Sequence variants of a nanobody against a Bacillota SCP domain-containing protein

The starting design is a 124-residue nanobody that sits against an SCP domain-containing protein from Bacillota mainly through its CDR3 loop, with support from CDR1. Every judgment of binding here comes from scoring a predicted interface, so neither the structures nor the outcomes are measured.

Target sequence: MTMLISLSSISAFAAAGTAPTVNSSYEERVVQLVNIERQKNGLPSLHLDRAISDVAGTKSRDMAVNNYFAHYSPTYGMASDMLLKFGITWSTWGENIASGQDTPEIVVSEWMHSPTHKANILSPNFTFIGVGYYVDSSGTPYWTQMFTSDEK

Starting nanobody: QVQLQESGGGLVQAGGSLRLSCTTSGFTFSFYAMSWFRQAPGEEREFVGAISGSGDYTDYADSVKGRFTISRDNAKNTFYLQMNSLKTEDTAVYYCAKPESAIDGILYDQKYYWGQGTQVTVSS

Folding the sequences together gives this model.
């Protein structure tokens, strides 16, 4: 009934969806670069949390497929709402987003040259980080990093 | 294709006001912070101010704070520079600028797409 469109969509989505496996390397690299910046500033490294990365990946995909770029998701609310829906608790949280940067090096550099984003990266109040990378059908990348405090 | 078109420049007496506009096309305007720069003859382009994609955050160079205001109309893909209490030192070509990529905030020290510029001349 809609097999031709579905097959094409599935193939494109599967390729785009499996690109985040390569994008898992990008997500991990963002964490490494963040921790380099934190070490330069005398701060402890953040711990990569895969559950937080799943939330961040959901956010990046949400922005791409629903064509918006903002902390507030019309579907999910704020990052705090998303984290809770995925069973993640926190006492403090933060979120940085970006679109169009092709590499982890570019996106981390640009966040570090933006005072509000730099403040999240260098906050002593966070312990965990997750990162989500998603490329839309036009080839535009979306990046989300989410930060949380110690678990409860 | 990214297009940026400034308008509203002209000759004005010191103490006067002008409003510059930058009309944009070829990209999703609301995603991007937008900036105004200016360049006087023989000088480097200097930052004047910026506004975030949502319009919630603005920043200004110290030399224009309190006199210049940036605003945007995302429905019209246009942002503005309201210049009040103009000084002869404000004489320059004013450029609107779009960064290559988006963050939710203002991004400094990056590559930009540039408009053609509009001349502002402040006479004594």
């Amino acid at each position: 009934m809609t097999m031709l469109i579905s097959l094409s969509s599935i193939s494109a989505f599967a390729a785009a969806g499996t690109a985040p496996t390569v994008n898992s390397s990008y997500e991990e690299r963002v964490v490494q670069l963040v921790n380099i910046e934190r070490q330069k500033n005398g701060l402890p490294s953040l711990h990569l949390d895969r559950a937080i990365s799943d939330v961040a990946g959901t956010k990046s995909r949400d922005m791409a497929v629903n064509n918006y770029f903002a902390h507030y998701s019309p579907t999910y609310g704020m990052a705090s709402d998303m984290l809770l829906k995925f069973g993640i608790t926190w006492s403090t949280w933060g979120e940085n987003i970006a679109s169009g940067q092709d590499t982890p090096e570019i996106v981390v550099s640009e966040w570090m040259h933006s005072p509000t984003h730099k403040a999240n990266i260098l906050s002593p109040n966070f312990t965990f980080i997750g990162v989500g990378y998603y490329v839309d059908s036009s080839g535009t990348p979306y990046w989300t990093q989410m930060f949380t405090s110690d678990e409860k | 294709q990214v297009q940026l078109q400034e308008s509203g420049g002209g000759l004005v007496q010191a103490g006067g006001s002008l409003r510059l506009s930058c009309t944009t096309s070829g990209f999703t305007f609301s995603f991007y912070a937008m900036s105004w720069f200016r360049q006087a003859p023989g000088e480097e382009r200097e930052f004047v101010g910026a506004i975030s994609g949502s319009g919630d955050y603005t920043d200004y160079a110290d030399s224009v704070k309190g006199r210049f205001t940036i605003s945007r109309d995302n429905a019209k893909n246009t942002f503005y520079l309201q210049m009040n209490s103009l000084k002869t030192e404000d004489t320059a070509v004013y450029y609107c600028a779009k960064p290559e990529s988006a963050i939710d905030g203002i991004l400094y020290d990056q590559k930009y797409y540039w408009g053609q510029g509009t001349q502002v001349t402040v006479s004594s």

Residues are numbered sequentially along each chain, without an antibody numbering scheme. In CDR3, the stretch from Ser101 to Asp104 lies against target residues 97 to 101, while Ile106 to Tyr108 meet the largely helical region from the target's Glu110 to Pro115. Backbone hydrogen bonds join the binder's Ala102 and Tyr108 to the target's Ser99 and His113, respectively. Phe31 of CDR1 rests on a partly aromatic patch of the target. Each step makes one mutation in the current lead, the best design so far.

The first step puts threonine in place of Gly105, a CDR3 residue that only grazes the target's His117. The variant scores far below the starting design and is dropped. It cannot be placed reliably on the target, possibly because a branched side chain disturbs a loop shape that glycine allows.

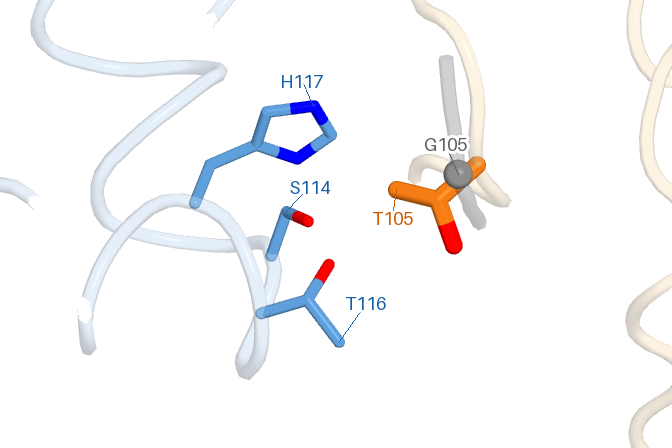
Threonine (orange) in place of Gly105 (gray), with target residues Ser114, Thr116 and His117 (blue). Each close-up shows one of several predicted models, with close polar atoms joined by dashes; the description keeps to bonds found in a majority of the models.

Next comes serine in place of Phe31, whose ring lies against the target's Asn67, Tyr68, Phe69 and Tyr142. Predicted affinity is much lower, and phenylalanine stays. No dependable bound arrangement emerges; serine is probably too short to cover this patch.

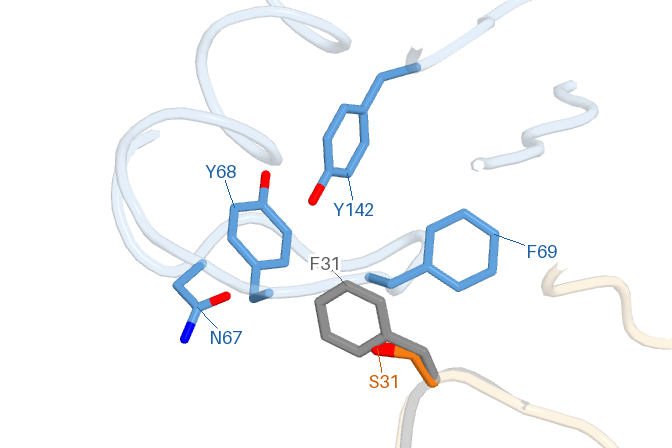
Serine in place of Phe31, laid onto the earlier design's pose beside target Asn67, Tyr68, Phe69 and Tyr142.

Histidine in place of Tyr108 alters the CDR3 residue that rests on target Pro115 and pairs its backbone with target His113. This variant is inferior by the score and is set aside. Its placement is uncertain, but the smaller, more polar ring may be a poorer partner for proline, which often stacks against tyrosine.

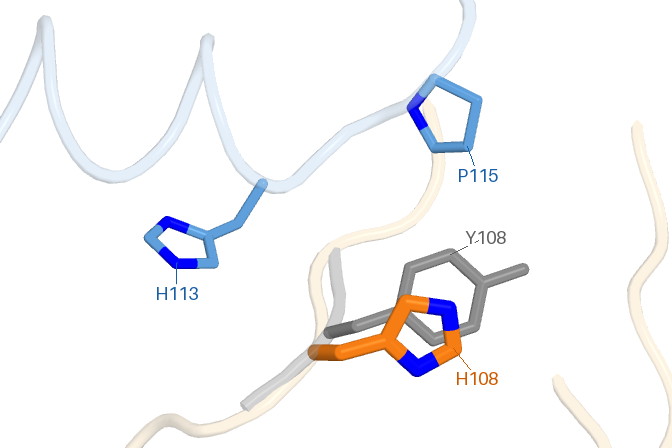
Histidine in place of Tyr108, with target His113 and Pro115.

The fourth step puts isoleucine in place of Ala102, which touches target Phe69 and forms backbone hydrogen bonds with target Ser99 and Gln101. The modelled interface deteriorates sharply, so alanine is retained. The variant has no trustworthy position on the target, and a bulky side chain plausibly hinders the close approach of the two backbones.

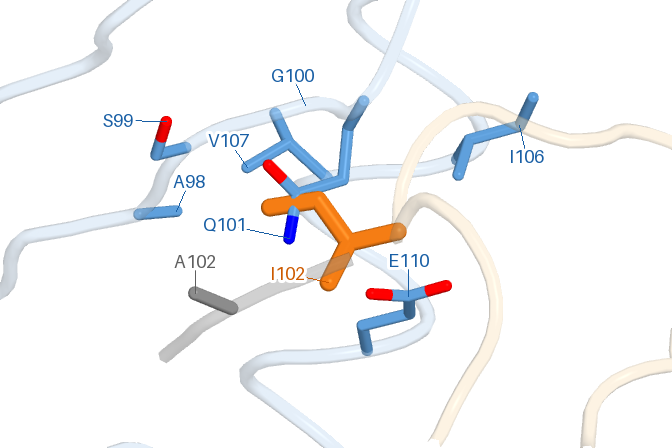
Isoleucine in place of Ala102, laid onto the earlier design's pose near target Ala98, Ser99, Gly100 and Gln101.

Histidine is then tried in place of Ser101, which lies against target Gly100 and Gln101 and hydrogen-bonds to target Gln101 and Glu110. The variant scores far above the starting design and becomes the current lead. His101 gives up the bond to Gln101 but keeps the other contacts and now also presses against Glu110. Its ring probably fills space that serine leaves open while still offering a polar partner to the carboxylate.

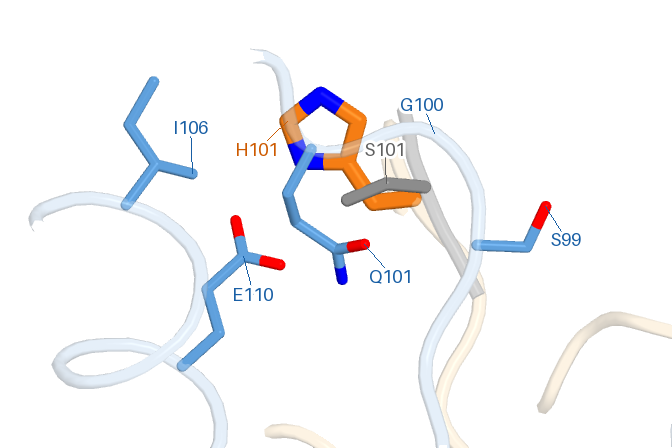
Histidine in place of Ser101, with target Gly100, Gln101 and Glu110.

The sixth step introduces arginine in place of Leu107, a CDR3 residue leaning on Glu110 and His113 of the target helix. Predicted affinity is far lower than for the current lead, and leucine remains. Arginine touches the same residues, but the backbone bond between binder Tyr108 and target His113 disappears. The long, charged side chain may displace the neighbouring backbone, with no evident benefit from the nearby glutamate.

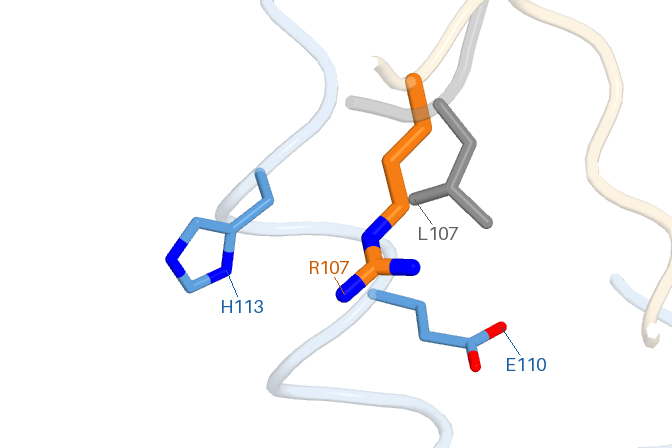
Arginine in place of Leu107, with target Glu110 and His113.

Valine in place of Ile103 shortens a CDR3 side chain that contacts target Ala98 and His117. The result is superior by the score, and Val103 joins His101 in the current lead. Valine keeps the contact with His117 and meets target Trp111 instead of Ala98, suggesting that the smaller hydrophobic group seats more comfortably against these rings.

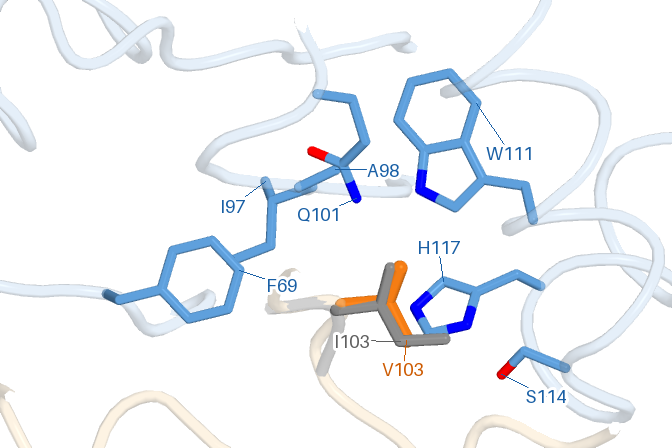
Valine in place of Ile103, with target Ala98, Trp111 and His117.

The eighth step moves to CDR2, with asparagine in place of Tyr57, which touches target Thr116 in the current lead. The score is essentially unchanged, and the mutation is not carried forward. Asn57 makes no persistent contact with the target, so the tyrosine contact appears to contribute little.

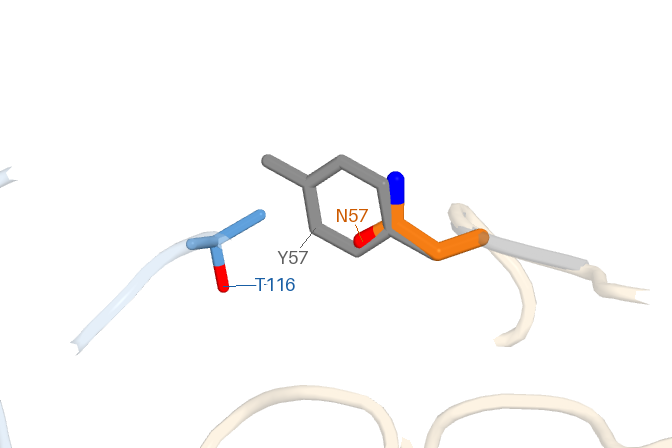
Asparagine in place of Tyr57, with target Thr116.

Back in CDR3, methionine is put in place of Val103, the partner of target Trp111 and His117. This variant scores below the current lead, which keeps valine. Methionine retains both contacts and adds target Ala98 and Glu110, yet binder Ala102 loses its backbone bond to target Gln101. The longer chain seems to gain its extra reach at the expense of its neighbour's fit.

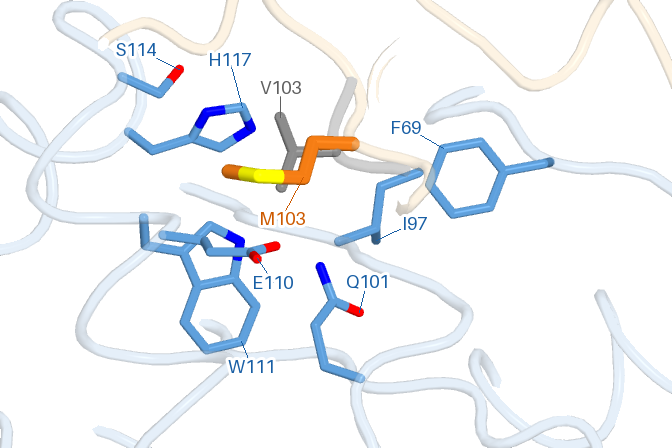
Methionine in place of Val103, with target Gln101, Glu110, Trp111 and His117.

The tenth step puts methionine in place of Ala102, still beside target Phe69 and bonded through its backbone to target Ser99 and Gln101. Predicted affinity is much lower, and the lead stands. Those interactions survive and methionine adds packing against Ser99, but binder Phe31 parts from target Tyr142 and binder Asp109 from target His113. Together with the isoleucine result, this suggests that bulk here upsets the seating of the wider interface.

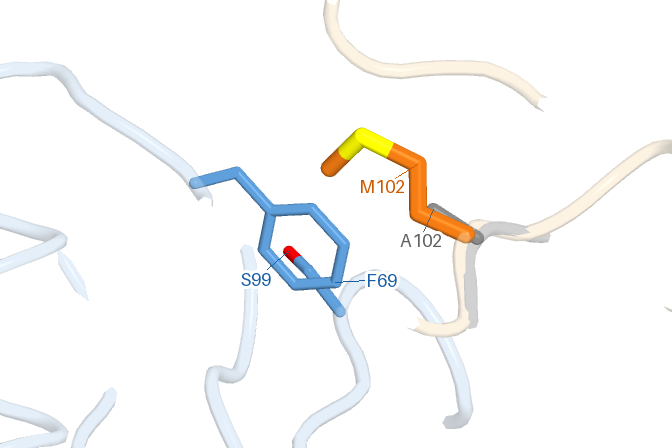
Methionine in place of Ala102, with target Phe69 and Ser99.

Aspartate follows in place of Gly105, which now lightly brushes target Ser114, Thr116 and His117. The modelled interface deteriorates, and glycine is kept. Aspartate hydrogen-bonds to Ser114 and Thr116, including the backbone of the latter, while binder Asp104 loses its backbone bond to His117. The new bonds apparently do not repay the disturbance to the loop.

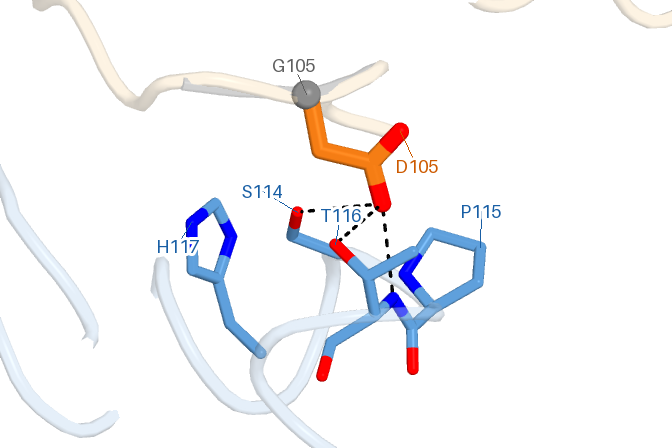
Aspartate in place of Gly105, with target Ser114, Pro115, Thr116 and His117.

The twelfth step places threonine in place of the binder's Gln110, a CDR3 residue resting against the target's Glu110. Predicted affinity is higher, and Thr110 enters the current lead alongside His101 and Val103. A hydrogen bond to the glutamate replaces the simple packing contact, probably because the short side chain holds its hydroxyl in a suitable position.

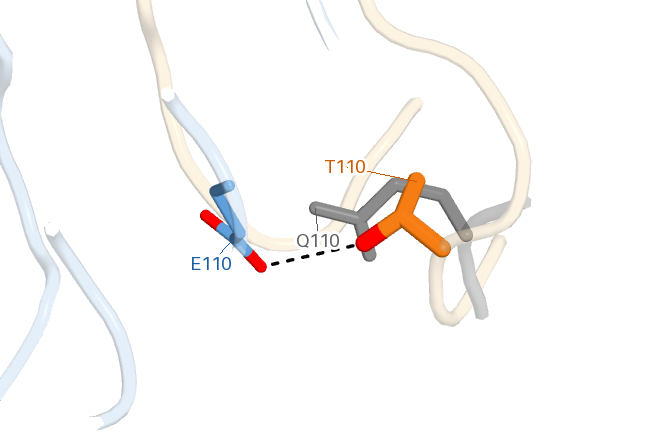
Threonine in place of binder Gln110, with target Glu110.

Leucine in place of Gly105 adds a hydrophobic side chain where the binder only skims target Ser114, Thr116 and His117. The variant is far inferior by the score and is discarded. Leucine lies against Thr116 and His117, and binder Asp104 trades its backbone bond to His117 for other contacts with that residue and target His71. Binder Asp109 also leaves target His113. As with threonine and aspartate, the loop seems to depend on the small size or backbone freedom of glycine.

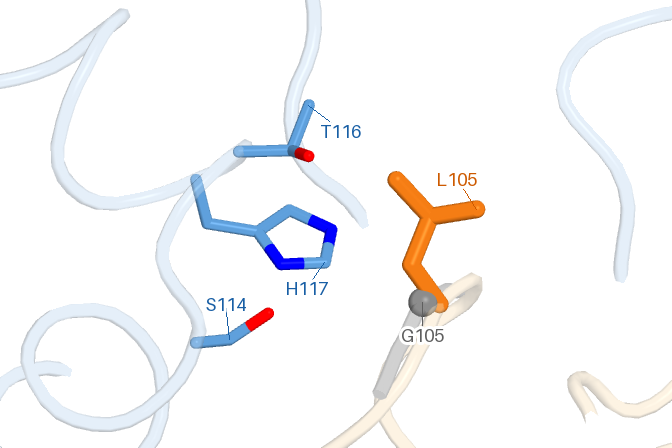
Leucine in place of Gly105, with target Ser114, Thr116 and His117.

The next mutation restores serine in place of His101, which contacts target Gly100, Gln101 and Glu110 and hydrogen-bonds to the last of these. It scores below the current lead, so histidine stays. Serine bonds to the backbone of Gly100 but no longer engages Glu110, although binder Val103 now touches that glutamate. This supports the inference that histidine is favored for its fuller contact with Glu110.

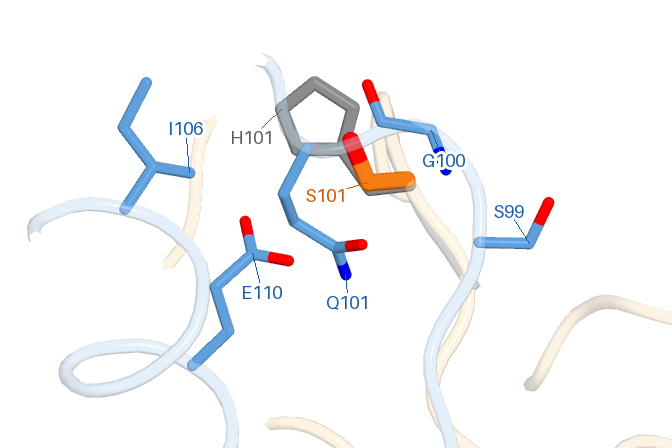
Serine in place of His101, with target Gly100, Gln101 and Glu110.

The fifteenth step puts arginine in place of Phe31, which in the current lead lies against target Tyr68, Phe69 and Tyr142. Predicted affinity is about the same, and the lead retains phenylalanine. Arginine rests on Phe69 and hydrogen-bonds to target Asn67 and Tyr142. Unlike serine, it is presumably long enough to span the patch, with polar bonds making up for lost aromatic packing.

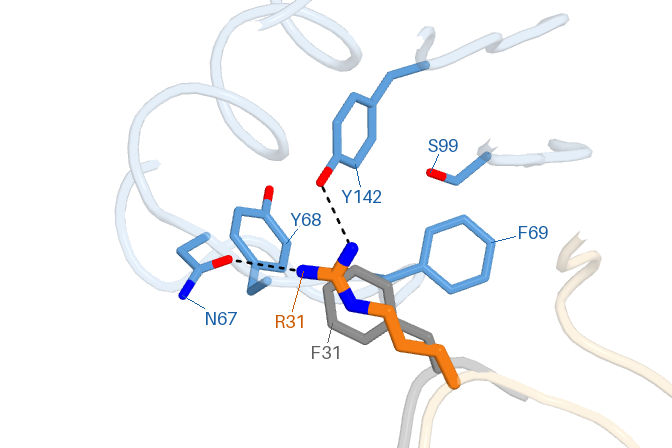
Arginine in place of Phe31, with target Asn67, Tyr68, Phe69 and Tyr142.

Tyrosine in place of Val103 brings an aromatic ring to the position facing target Trp111 and His117. The modelled interface deteriorates greatly, and valine is kept. Tyrosine leaves both residues and hydrogen-bonds to target Gln101 and Glu110, while binder Thr110 loses its own bond to that glutamate and binder Asp104 shifts from target Phe69 to His71. The ring is probably too large for the space that valine occupies.

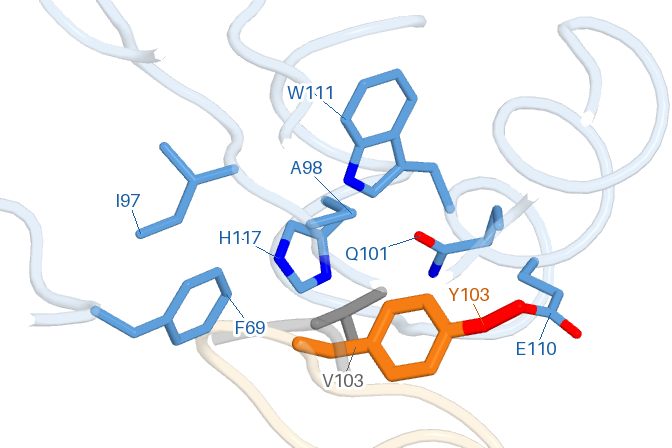
Tyrosine in place of Val103, with target Gln101, Glu110, Trp111 and His117.

The best design overall carries histidine in place of Ser101, valine in place of Ile103 and threonine in place of Gln110. It scores far above the starting design, and its interface is predicted with confidence.

Final nanobody: QVQLQESGGGLVQAGGSLRLSCTTSGFTFSFYAMSWFRQAPGEEREFVGAISGSGDYTDYADSVKGRFTISRDNAKNTFYLQMNSLKTEDTAVYYCAKPEHAVDGILYDTKYYWGQGTQVTVSS

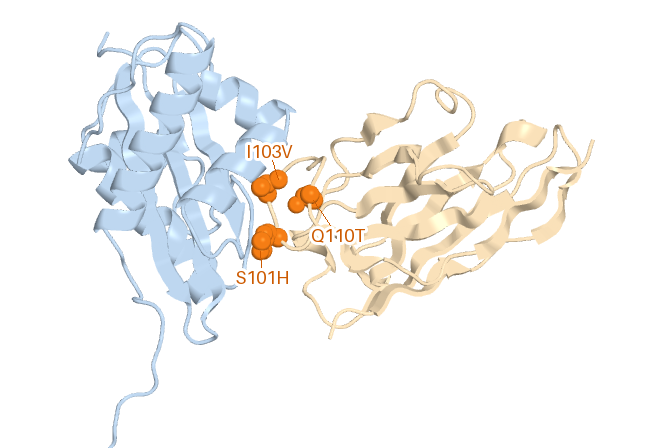
The final complex, with the target in pale blue, the binder in pale orange and the side chains that differ from the start as orange spheres.

Against this target, the predictions favor a CDR3 that keeps its backbone bonds to the target's Ser99, Gln101, His113 and His117, with side chains sized to leave those bonds undisturbed. On the binder, that means alanine at 102, a compact hydrophobic residue such as valine at 103, and glycine at 105. Histidine at 101 and threonine at 110 supply hydrogen bonds to the target's Glu110. Along the target's helical region, leucine is preferred to arginine at binder position 107, and tyrosine to histidine at 108. Binder position 31 calls for a large side chain, either phenylalanine or arginine, whereas Tyr57 appears dispensable. The predictions disfavor serine at 31 and added bulk at 102, 103 or 105, where new contacts repeatedly come with losses elsewhere in the interface.